# Editing a nanobody against a Polaribacter DUF4258 protein

The starting design is a nanobody that sits across helix, strand and loop residues of its target, a DUF4258 domain-containing protein from Polaribacter.

Target sequence: MLIKRIGYYLVGLSIGSVAVYFFWQKKDASFDYGMDARTLKTIRIRKRLFSEEAKIAMEKYNIDTLKISTILYTGDVDFGKGNPRQKPCAEYYVTGKKELENVNLIIKRCDSTATIEKVIVD

Starting design: QVQLVESGGGLVQSGDSLRLSCTASGRTISDFLMGWYRQAPGKRRELVADIADKGDTKYADSVKGRFTISRDNTKDTVYLQMNSLKPEDTAVYYCNALYHETSDEYWGKGTQVTVSS

The two are predicted to dock like this:
């Protein structure tokens, strides 16, 4: 009786541990696109500014600052559409995920500021 | 921190192909946007091709369809396959690594490519 209960708990712990490990490995695999995540972090830590064009688009499409922040945490960076080598400020093209997958950001990252220059809703 | 060494340059005929290699040491190239620049005599250094860690690429218009950039992160090496070479492609070719967190750049010493007509 007690041995069956212990066995059941050990099976549950094993399954749970495998599930956590699998999700952790998936998270690591997504983080292995790490250039995107590291780039987005450099944008998030800077003083965030919005261009007038971006503000107009945000109001038009009901994109609040929480949605912008969500994209900056979880989005994808398309280095081919941006201009990461631009001087003095790099330019990045960032796409949202899931319910925000139709929202794209053009972001200018300078030494102390990150400006959302455009919000493009497909 | 990162040393970049180019190889594979040389003298070829118009229409020939060359493959340039750039090997990094000190850090893995998986942390970098890798690229090739070139500088012809009397001209400014220009970006030829870029490649990101996920394989996203960008090319100068003058080389689209002829040049292909690729990377092998297991060998810390970036390649530039140059097909249908023209005399206008004559330049010193430089490997470049950009670290996105700081925008710091690292440069190779360059390799000469000369295309005779």
């Amino acid at each position: 009786m007690l041995i069956k209960r212990i066995g059941y708990y050990l099976v549950g712990l094993s399954i749970g541990s495998v599930a956590v490990y699998f999700f952790w490995q998936k998270k690591d695999a997504s983080f292995d696109y790490g250039m995107d995540a590291r780039t987005l972090k450099t944008i998030r830590i800077r003083k965030r500014l919005f261009s007038e064009e971006a503000k107009i688009a945000m109001e038009k499409y009901n994109i609040d600052t929480l949605k912008i922040s969500t994209i900056l945490y979880t989005g994808d960076v398309d280095f081919g559409k941006g201009n990461p080598r631009q001087k003095p400020c790099a330019e990045y093209y960032v796409t949202g995920k899931k319910e925000l997958e139709n929202v794209n950001l053009i972001i200018k990252r300078c030494d102390s500021t990150a400006t959302i220059e455009k919000v493009i809703v497909d | 921190q990162v040393q970049l060494v180019e190889s594979g340059g040389g003298l070829v005929q118009s229409g020939d192909s060359l493959r340039l290699s750039c090997t990094a040491s000190g850090r893995t190239i998986s942390d970098f946007l890798m690229g090739w620049y070139r500088q012809a005599p009397g001209k400014r250094r220009e970006l030829v091709a870029d490649i990101a860690d996920k394989g996203d690429t960008k090319y100068a218009d003058s080389v689209k369809g002829r040049f292909t950039i690729s990377r092998d992160n297991t060998k810390d090496t970036v390649y530039l396959q140059m097909n249908s070479l023209k005399p206008e492609d004559t330049a010193v070719y430089y490997c470049n690594a950009l670290y996105h967190e700081t925008s710091d750049e690292y440069w190779g010493k360059g390799t000469q490519v000369t295309v005779s007509s």

All three binding loops (CDR1, CDR2 and CDR3) meet the target, as does part of the framework. Numbering is sequential along each chain and follows no antibody scheme. The structures are computed, and so is every effect on binding, which is judged from the modelled interface rather than measured.

Each mutant is made from and compared with the working design, the best so far. Edited residues always belong to the binder.

## Mutant 1

Problem: Gly35 in CDR1 only grazes target Arg85. What does G35F do?

Solution: Predicted binding is greatly reduced, and the mutant cannot be placed confidently on the target. A phenyl ring probably crowds the space that glycine leaves for the arginine.

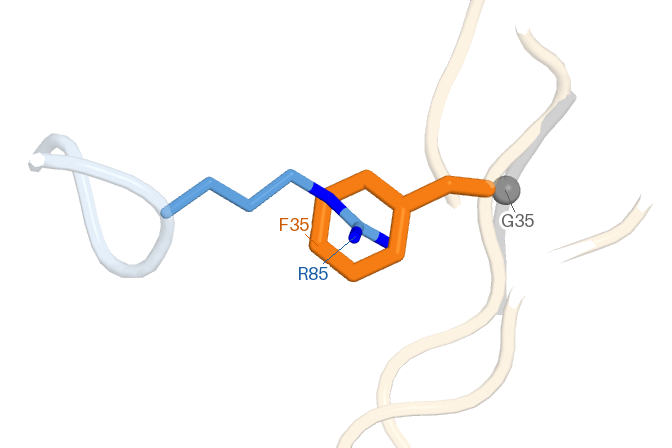
G35F overlaid on the earlier complex, with the old residue gray, the new one orange and target Arg85 blue. Here and below, any dashes link polar atoms that lie close in one sampled model; only those that persist from model to model count as bonds in the text.

## Mutant 2

Problem: Leu33 in CDR1 rests against target Met35 and Pro84. How does L33F fare?

Solution: It is predicted to impair binding, and no reliable bound arrangement emerges. Both side chains are hydrophobic, so the ring's size or shape is the likely difficulty.

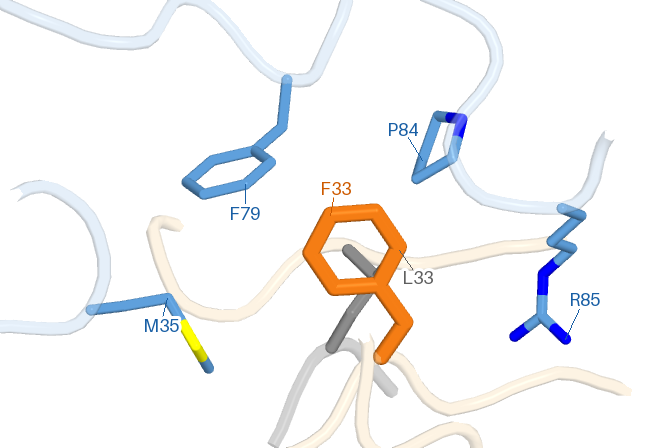
L33F with target Met35, Phe79, Pro84 and Arg85.

## Mutant 3

Problem: Leu33 touches target Met35 and Pro84, Asp50 in CDR2 forms a salt bridge with target Arg85, and Leu98 in CDR3 lies against target Pro84 and Arg85. What follows from L33Y+D50G+L98D?

Solution: Predicted binding is reduced, with the binder's placement uncertain. The new aspartate apparently cannot make up for a removed salt bridge and altered hydrophobic contacts, though the edits' effects cannot be separated.

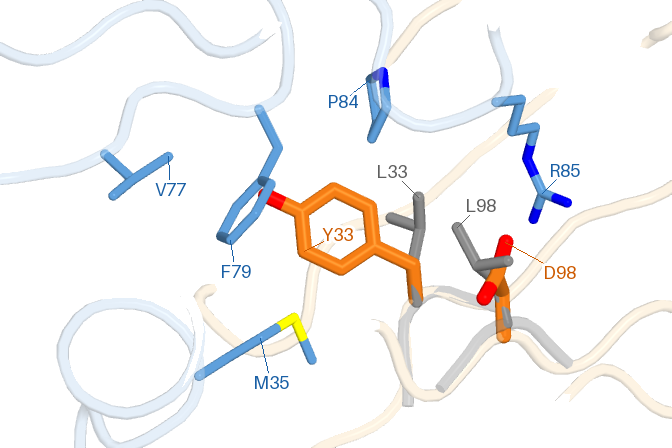
L33Y+L98D overlaid on the earlier complex, with target Met35, Phe79, Pro84 and Arg85.

## Mutant 4

Problem: Leu33 meets target Met35 and Pro84, Gly35 skims target Arg85, and Asn96 in CDR3 hydrogen-bonds to that arginine. What about L33F+G35A+N96Q?

Solution: The set is predicted to be strongly deleterious and yields no dependable complex. L33F was unfavorable alone, and the other enlargements may add crowding around the arginine.

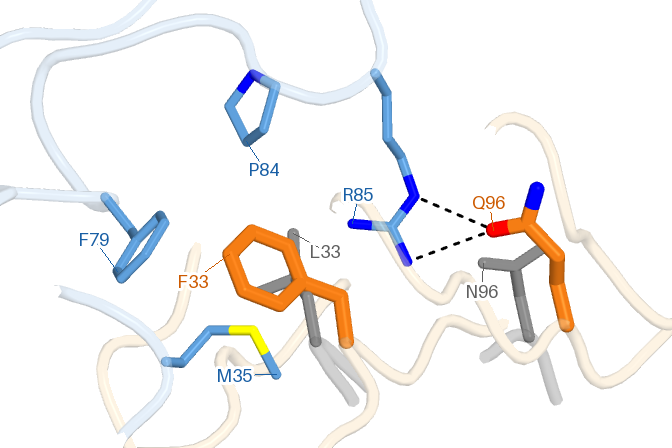
L33F+N96Q with target Met35, Phe79, Pro84 and Arg85.

## Mutant 5

Problem: Asp50 lies against target Arg85 and pairs with its charge. What does D50G do alone?

Solution: Predicted binding is reduced, and where the mutant sits is unclear. Glycine offers neither charge nor side-chain surface, which suggests that the salt bridge helps anchor the binder.

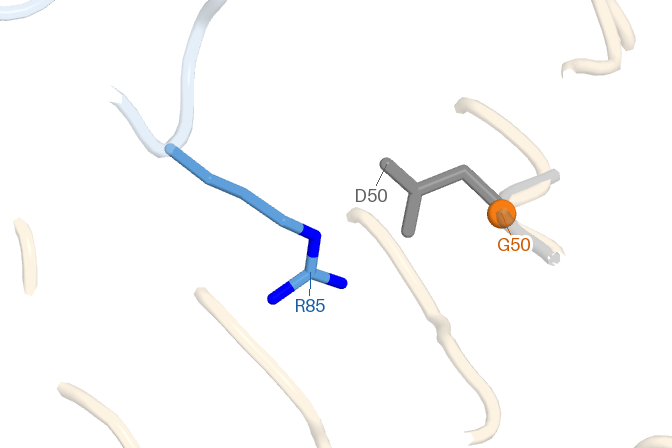
D50G overlaid on the earlier complex, with target Arg85.

## Mutant 6

Problem: Tyr99 in CDR3 has no consistent contact with the target. Does Y99L matter?

Solution: Predicted binding is improved, and Y99L enters the working design. Leucine makes no lasting contact either, so the contacts do not explain the gain. An effect on loop shape is possible.

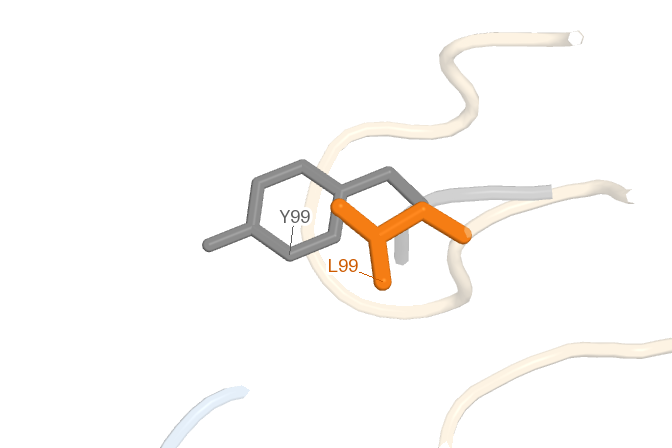
Y99L, with no target residue near enough to draw.

## Mutant 7

Problem: Lys58 in CDR2 hydrogen-bonds to target Asn83 and the backbone of target Gly82. What is the effect of K58S?

Solution: It is predicted to impair binding severely. Serine loses regular contact with the target, probably because it is too short to reach the loop that lysine's amino group holds.

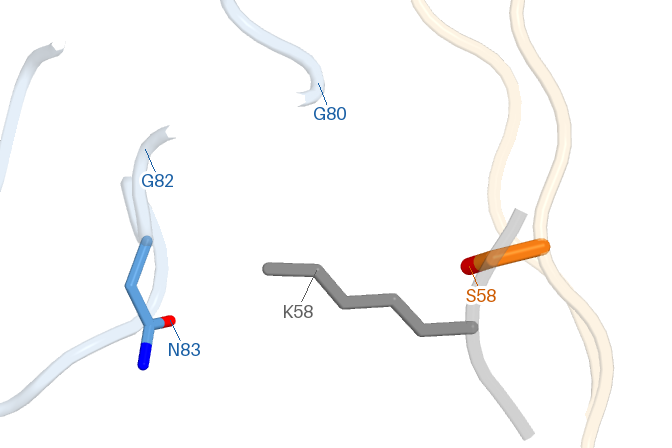
K58S with target Gly80, Gly82 and Asn83.

## Mutant 8

Problem: Asp56 in CDR2 touches target Gly80 and lies near target Asp78, which is also negative. How does D56H fare?

Solution: Predicted binding is reduced. Histidine only brushes target Val77, Asp78 and Gly80. Any relief from repulsion may be outweighed by the larger residue's poorer fit.

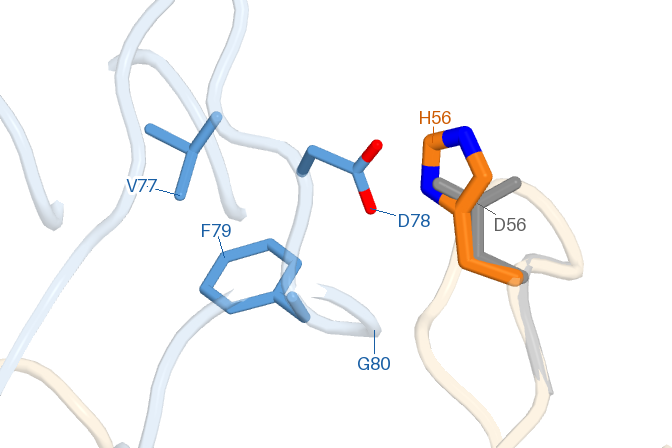
D56H, with the old binder overlaid on the new complex, beside target Val77, Asp78, Phe79 and Gly80.

## Mutant 9

Problem: Leu33 now lies against target Pro84 and Arg85, with a backbone hydrogen bond to the latter. Asp56 sits by target Asp78 and Gly80, while Glu101 in CDR3 touches target Thr42 and forms a salt bridge with target Arg38. What does L33D+D56H+E101Q do?

Solution: Predicted binding is sharply reduced, leaving no trustworthy placement. D56H was already unfavorable. Putting charge at a hydrophobic contact and neutralizing a salt bridge plausibly add to the cost.

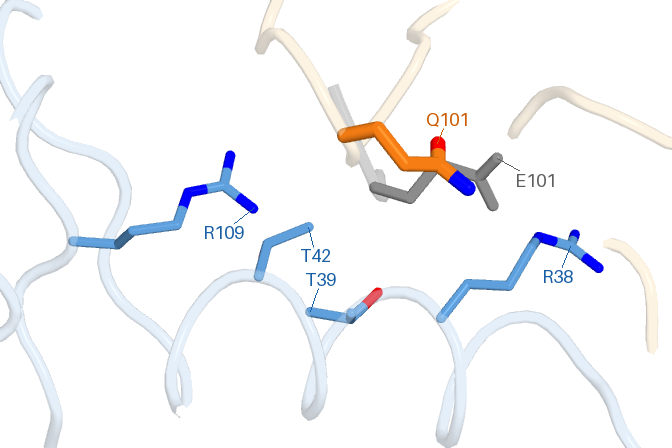
E101Q with target Arg38, Thr39, Thr42 and Arg109.

## Mutant 10

Problem: Ser103 in CDR3 hydrogen-bonds to target Arg109. What happens with S103L?

Solution: The edit is predicted to be deleterious. Leucine makes only glancing contact with the arginine, and the missing hydroxyl is the likely reason.

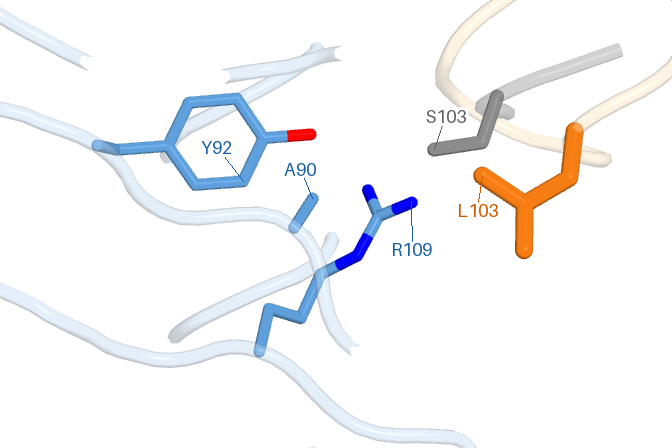
S103L with target Ala90, Tyr92 and Arg109.

## Mutant 11

Problem: Ala52 in CDR2 just reaches target Phe79. What does A52P do?

Solution: It is predicted to improve binding and joins the working design. Proline settles against the phenyl ring, and binder Asp56 is no longer close to target Asp78. Added hydrophobic contact, less repulsion or a stiffer loop could each contribute.

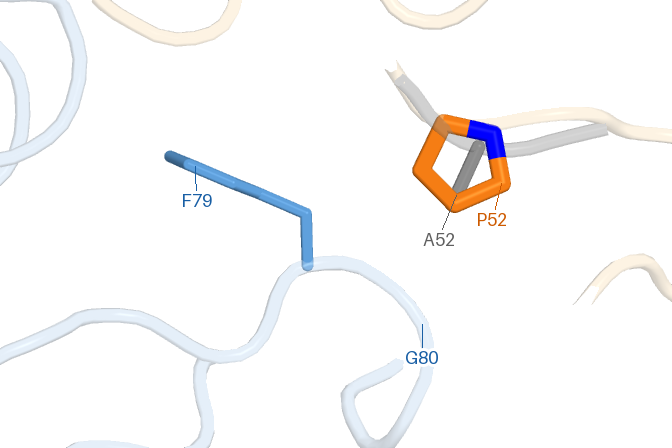
A52P with target Phe79 and Gly80.

## Mutant 12

Problem: Pro52 meets target Phe79, and Leu98 meets target Pro84 and Arg85. His100 in CDR3 contacts target Met35, Phe79, Pro84 and Tyr92, hydrogen-bonding to that tyrosine through its side chain and to target Tyr92 and Arg109 through its backbone. How does P52S+L98Q+H100W fare?

Solution: Predicted binding is reduced. Ser52 still touches target Phe79, as binder Leu33, Asp50 and Asp56 now do. Gln98 stays against target Arg85 and bonds to the backbone of target Pro84. Trp100 extends to target Thr39 and Val77 but loses the histidine's hydrogen bonds. That loss may outweigh the added contact, although no edit is isolated.

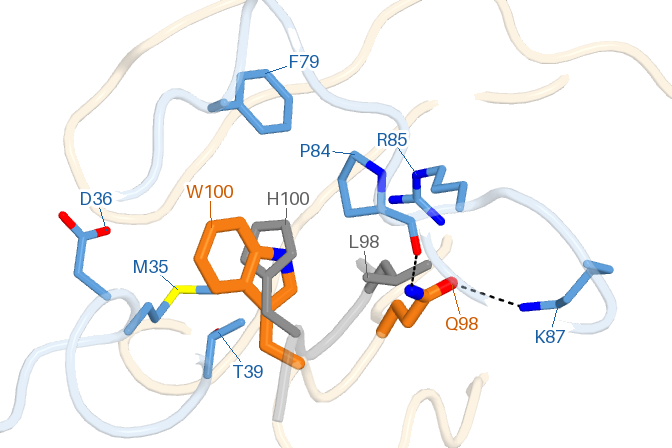
L98Q+H100W with target Met35, Thr39, Phe79, Pro84 and Arg85.

## Mutant 13

Problem: His100 lies among target Met35, Phe79, Pro84 and Tyr92, with hydrogen bonds to target Tyr92 and Arg109. What follows from H100P?

Solution: The edit is predicted to be beneficial and is carried forward. Proline keeps contact with target Met35 and Phe79, along with the backbone bonds to target Tyr92 and Arg109. Binder Leu33 shifts its packing from target Arg85 to target Met35 and Phe79, and binder Lys58 comes against target Gly80, while binder Pro52 loses its packing against target Phe79. Proline may hold CDR3 in a shape that suits those backbone bonds.

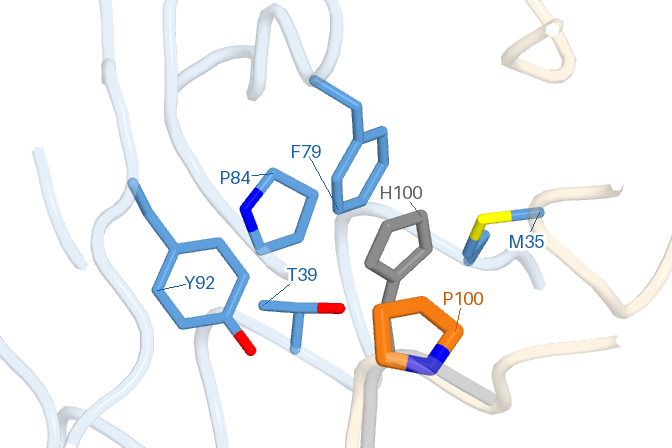
H100P with target Met35, Thr39, Phe79, Pro84 and Tyr92.

## Mutant 14

Problem: Asp56 now only skims target Gly80. What does D56N do?

Solution: Predicted binding is essentially unchanged, so the working design keeps aspartate. Asparagine makes the same faint contact. With target Asp78 no longer close, there is probably little repulsion to relieve.

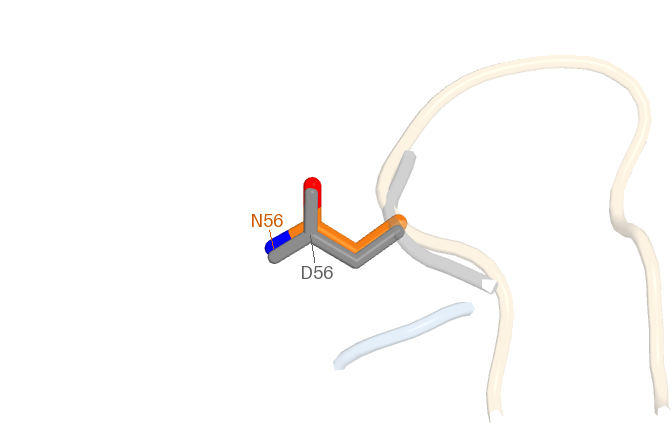
D56N, with no target residue near enough to draw.

## Mutant 15

Problem: Leu33 touches target Met35, Phe79 and Pro84, and its backbone bonds to target Arg85. Lys54 in CDR2 forms a salt bridge with target Asp36. Glu101 forms one with target Arg38, and its backbone bonds to target Arg109. What about L33I+K54A+E101D?

Solution: Predicted binding is improved, and all three edits enter the working design. Ile33 keeps leucine's contacts except target Met35, which binder Asp31 and Asp101 now touch. Asp101 retains the salt bridge and backbone bond, whereas Ala54 has no persistent contact. A closer fit around the target helix may offset the lysine's lost salt bridge, but no single edit can take the credit.

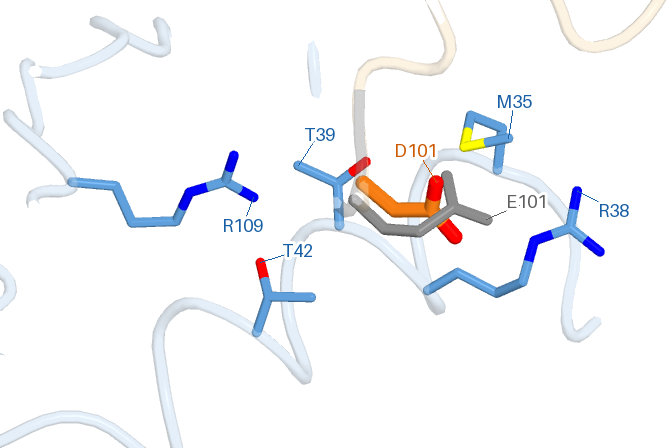
E101D with target Met35, Arg38, Thr39, Thr42 and Arg109.

## Mutant 16

Problem: Asp56 grazes target Gly80, Asp101 engages target Met35, Arg38 and Arg109, and Thr102 in CDR3 brushes target Arg109. How does D56E+D101E+T102R fare?

Solution: The combination is predicted to impair binding. Glu56 comes near target Asp78, and Arg102 scarcely meets target Arg109. Glu101 keeps the salt bridge, but it and binder Asp31 lose target Met35. Binder Ile33 regains that methionine, binder Pro52 regains target Phe79, and the Asp31 backbone bonds to target Arg38. Repulsion between like charges may outweigh these gains, though the edits' shares are unknown.

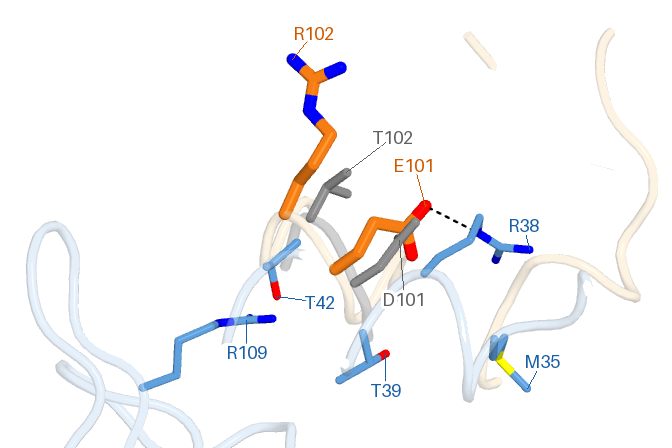
D101E+T102R with target Met35, Arg38, Thr39, Thr42 and Arg109.

## What this target wants

The best design carries L33I+A52P+K54A+Y99L+H100P+E101D. Its predicted binding is greatly improved over the start, and its interface is modelled with confidence.

Final design: QVQLVESGGGLVQSGDSLRLSCTASGRTISDFIMGWYRQAPGKRRELVADIPDAGDTKYADSVKGRFTISRDNTKDTVYLQMNSLKPEDTAVYYCNALLPDTSDEYWGKGTQVTVSS

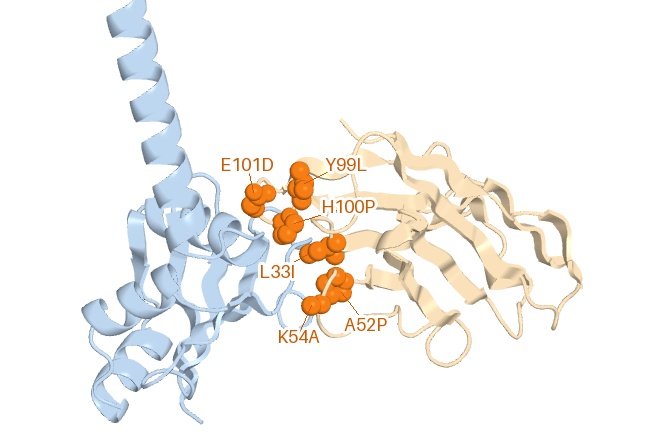
The final complex, with the target pale blue, the binder pale orange and side chains that differ from the start as orange spheres.

The predictions favor an undisturbed pocket for target Arg85. On the binder, Asp50 and Glu105 supply negative charge, Tyr37 and Asn96 supply hydrogen bonds, Leu47 and Leu98 provide hydrophobic walls, and Gly35 appears to leave room. Binder Glu105 also pairs with target Lys87.

Against target Met35, Phe79 and Pro84, they favor compact nonpolar side chains: isoleucine or leucine at binder position 33 and proline at 100. Binder Pro52 and Leu99 are also favored, perhaps through loop shape.

Around this core, the favored binder has acids at 31 and 101 for target Arg38, a long hydrogen-bond donor at 58 for the backbone of target Gly80 and Gly82, and a small hydroxyl side chain at 103 for target Arg109.

The predictions argue against aromatic rings at binder positions 33 and 35, larger residues at 56, and removing the polar groups of binder Asp50, Lys58 or Ser103.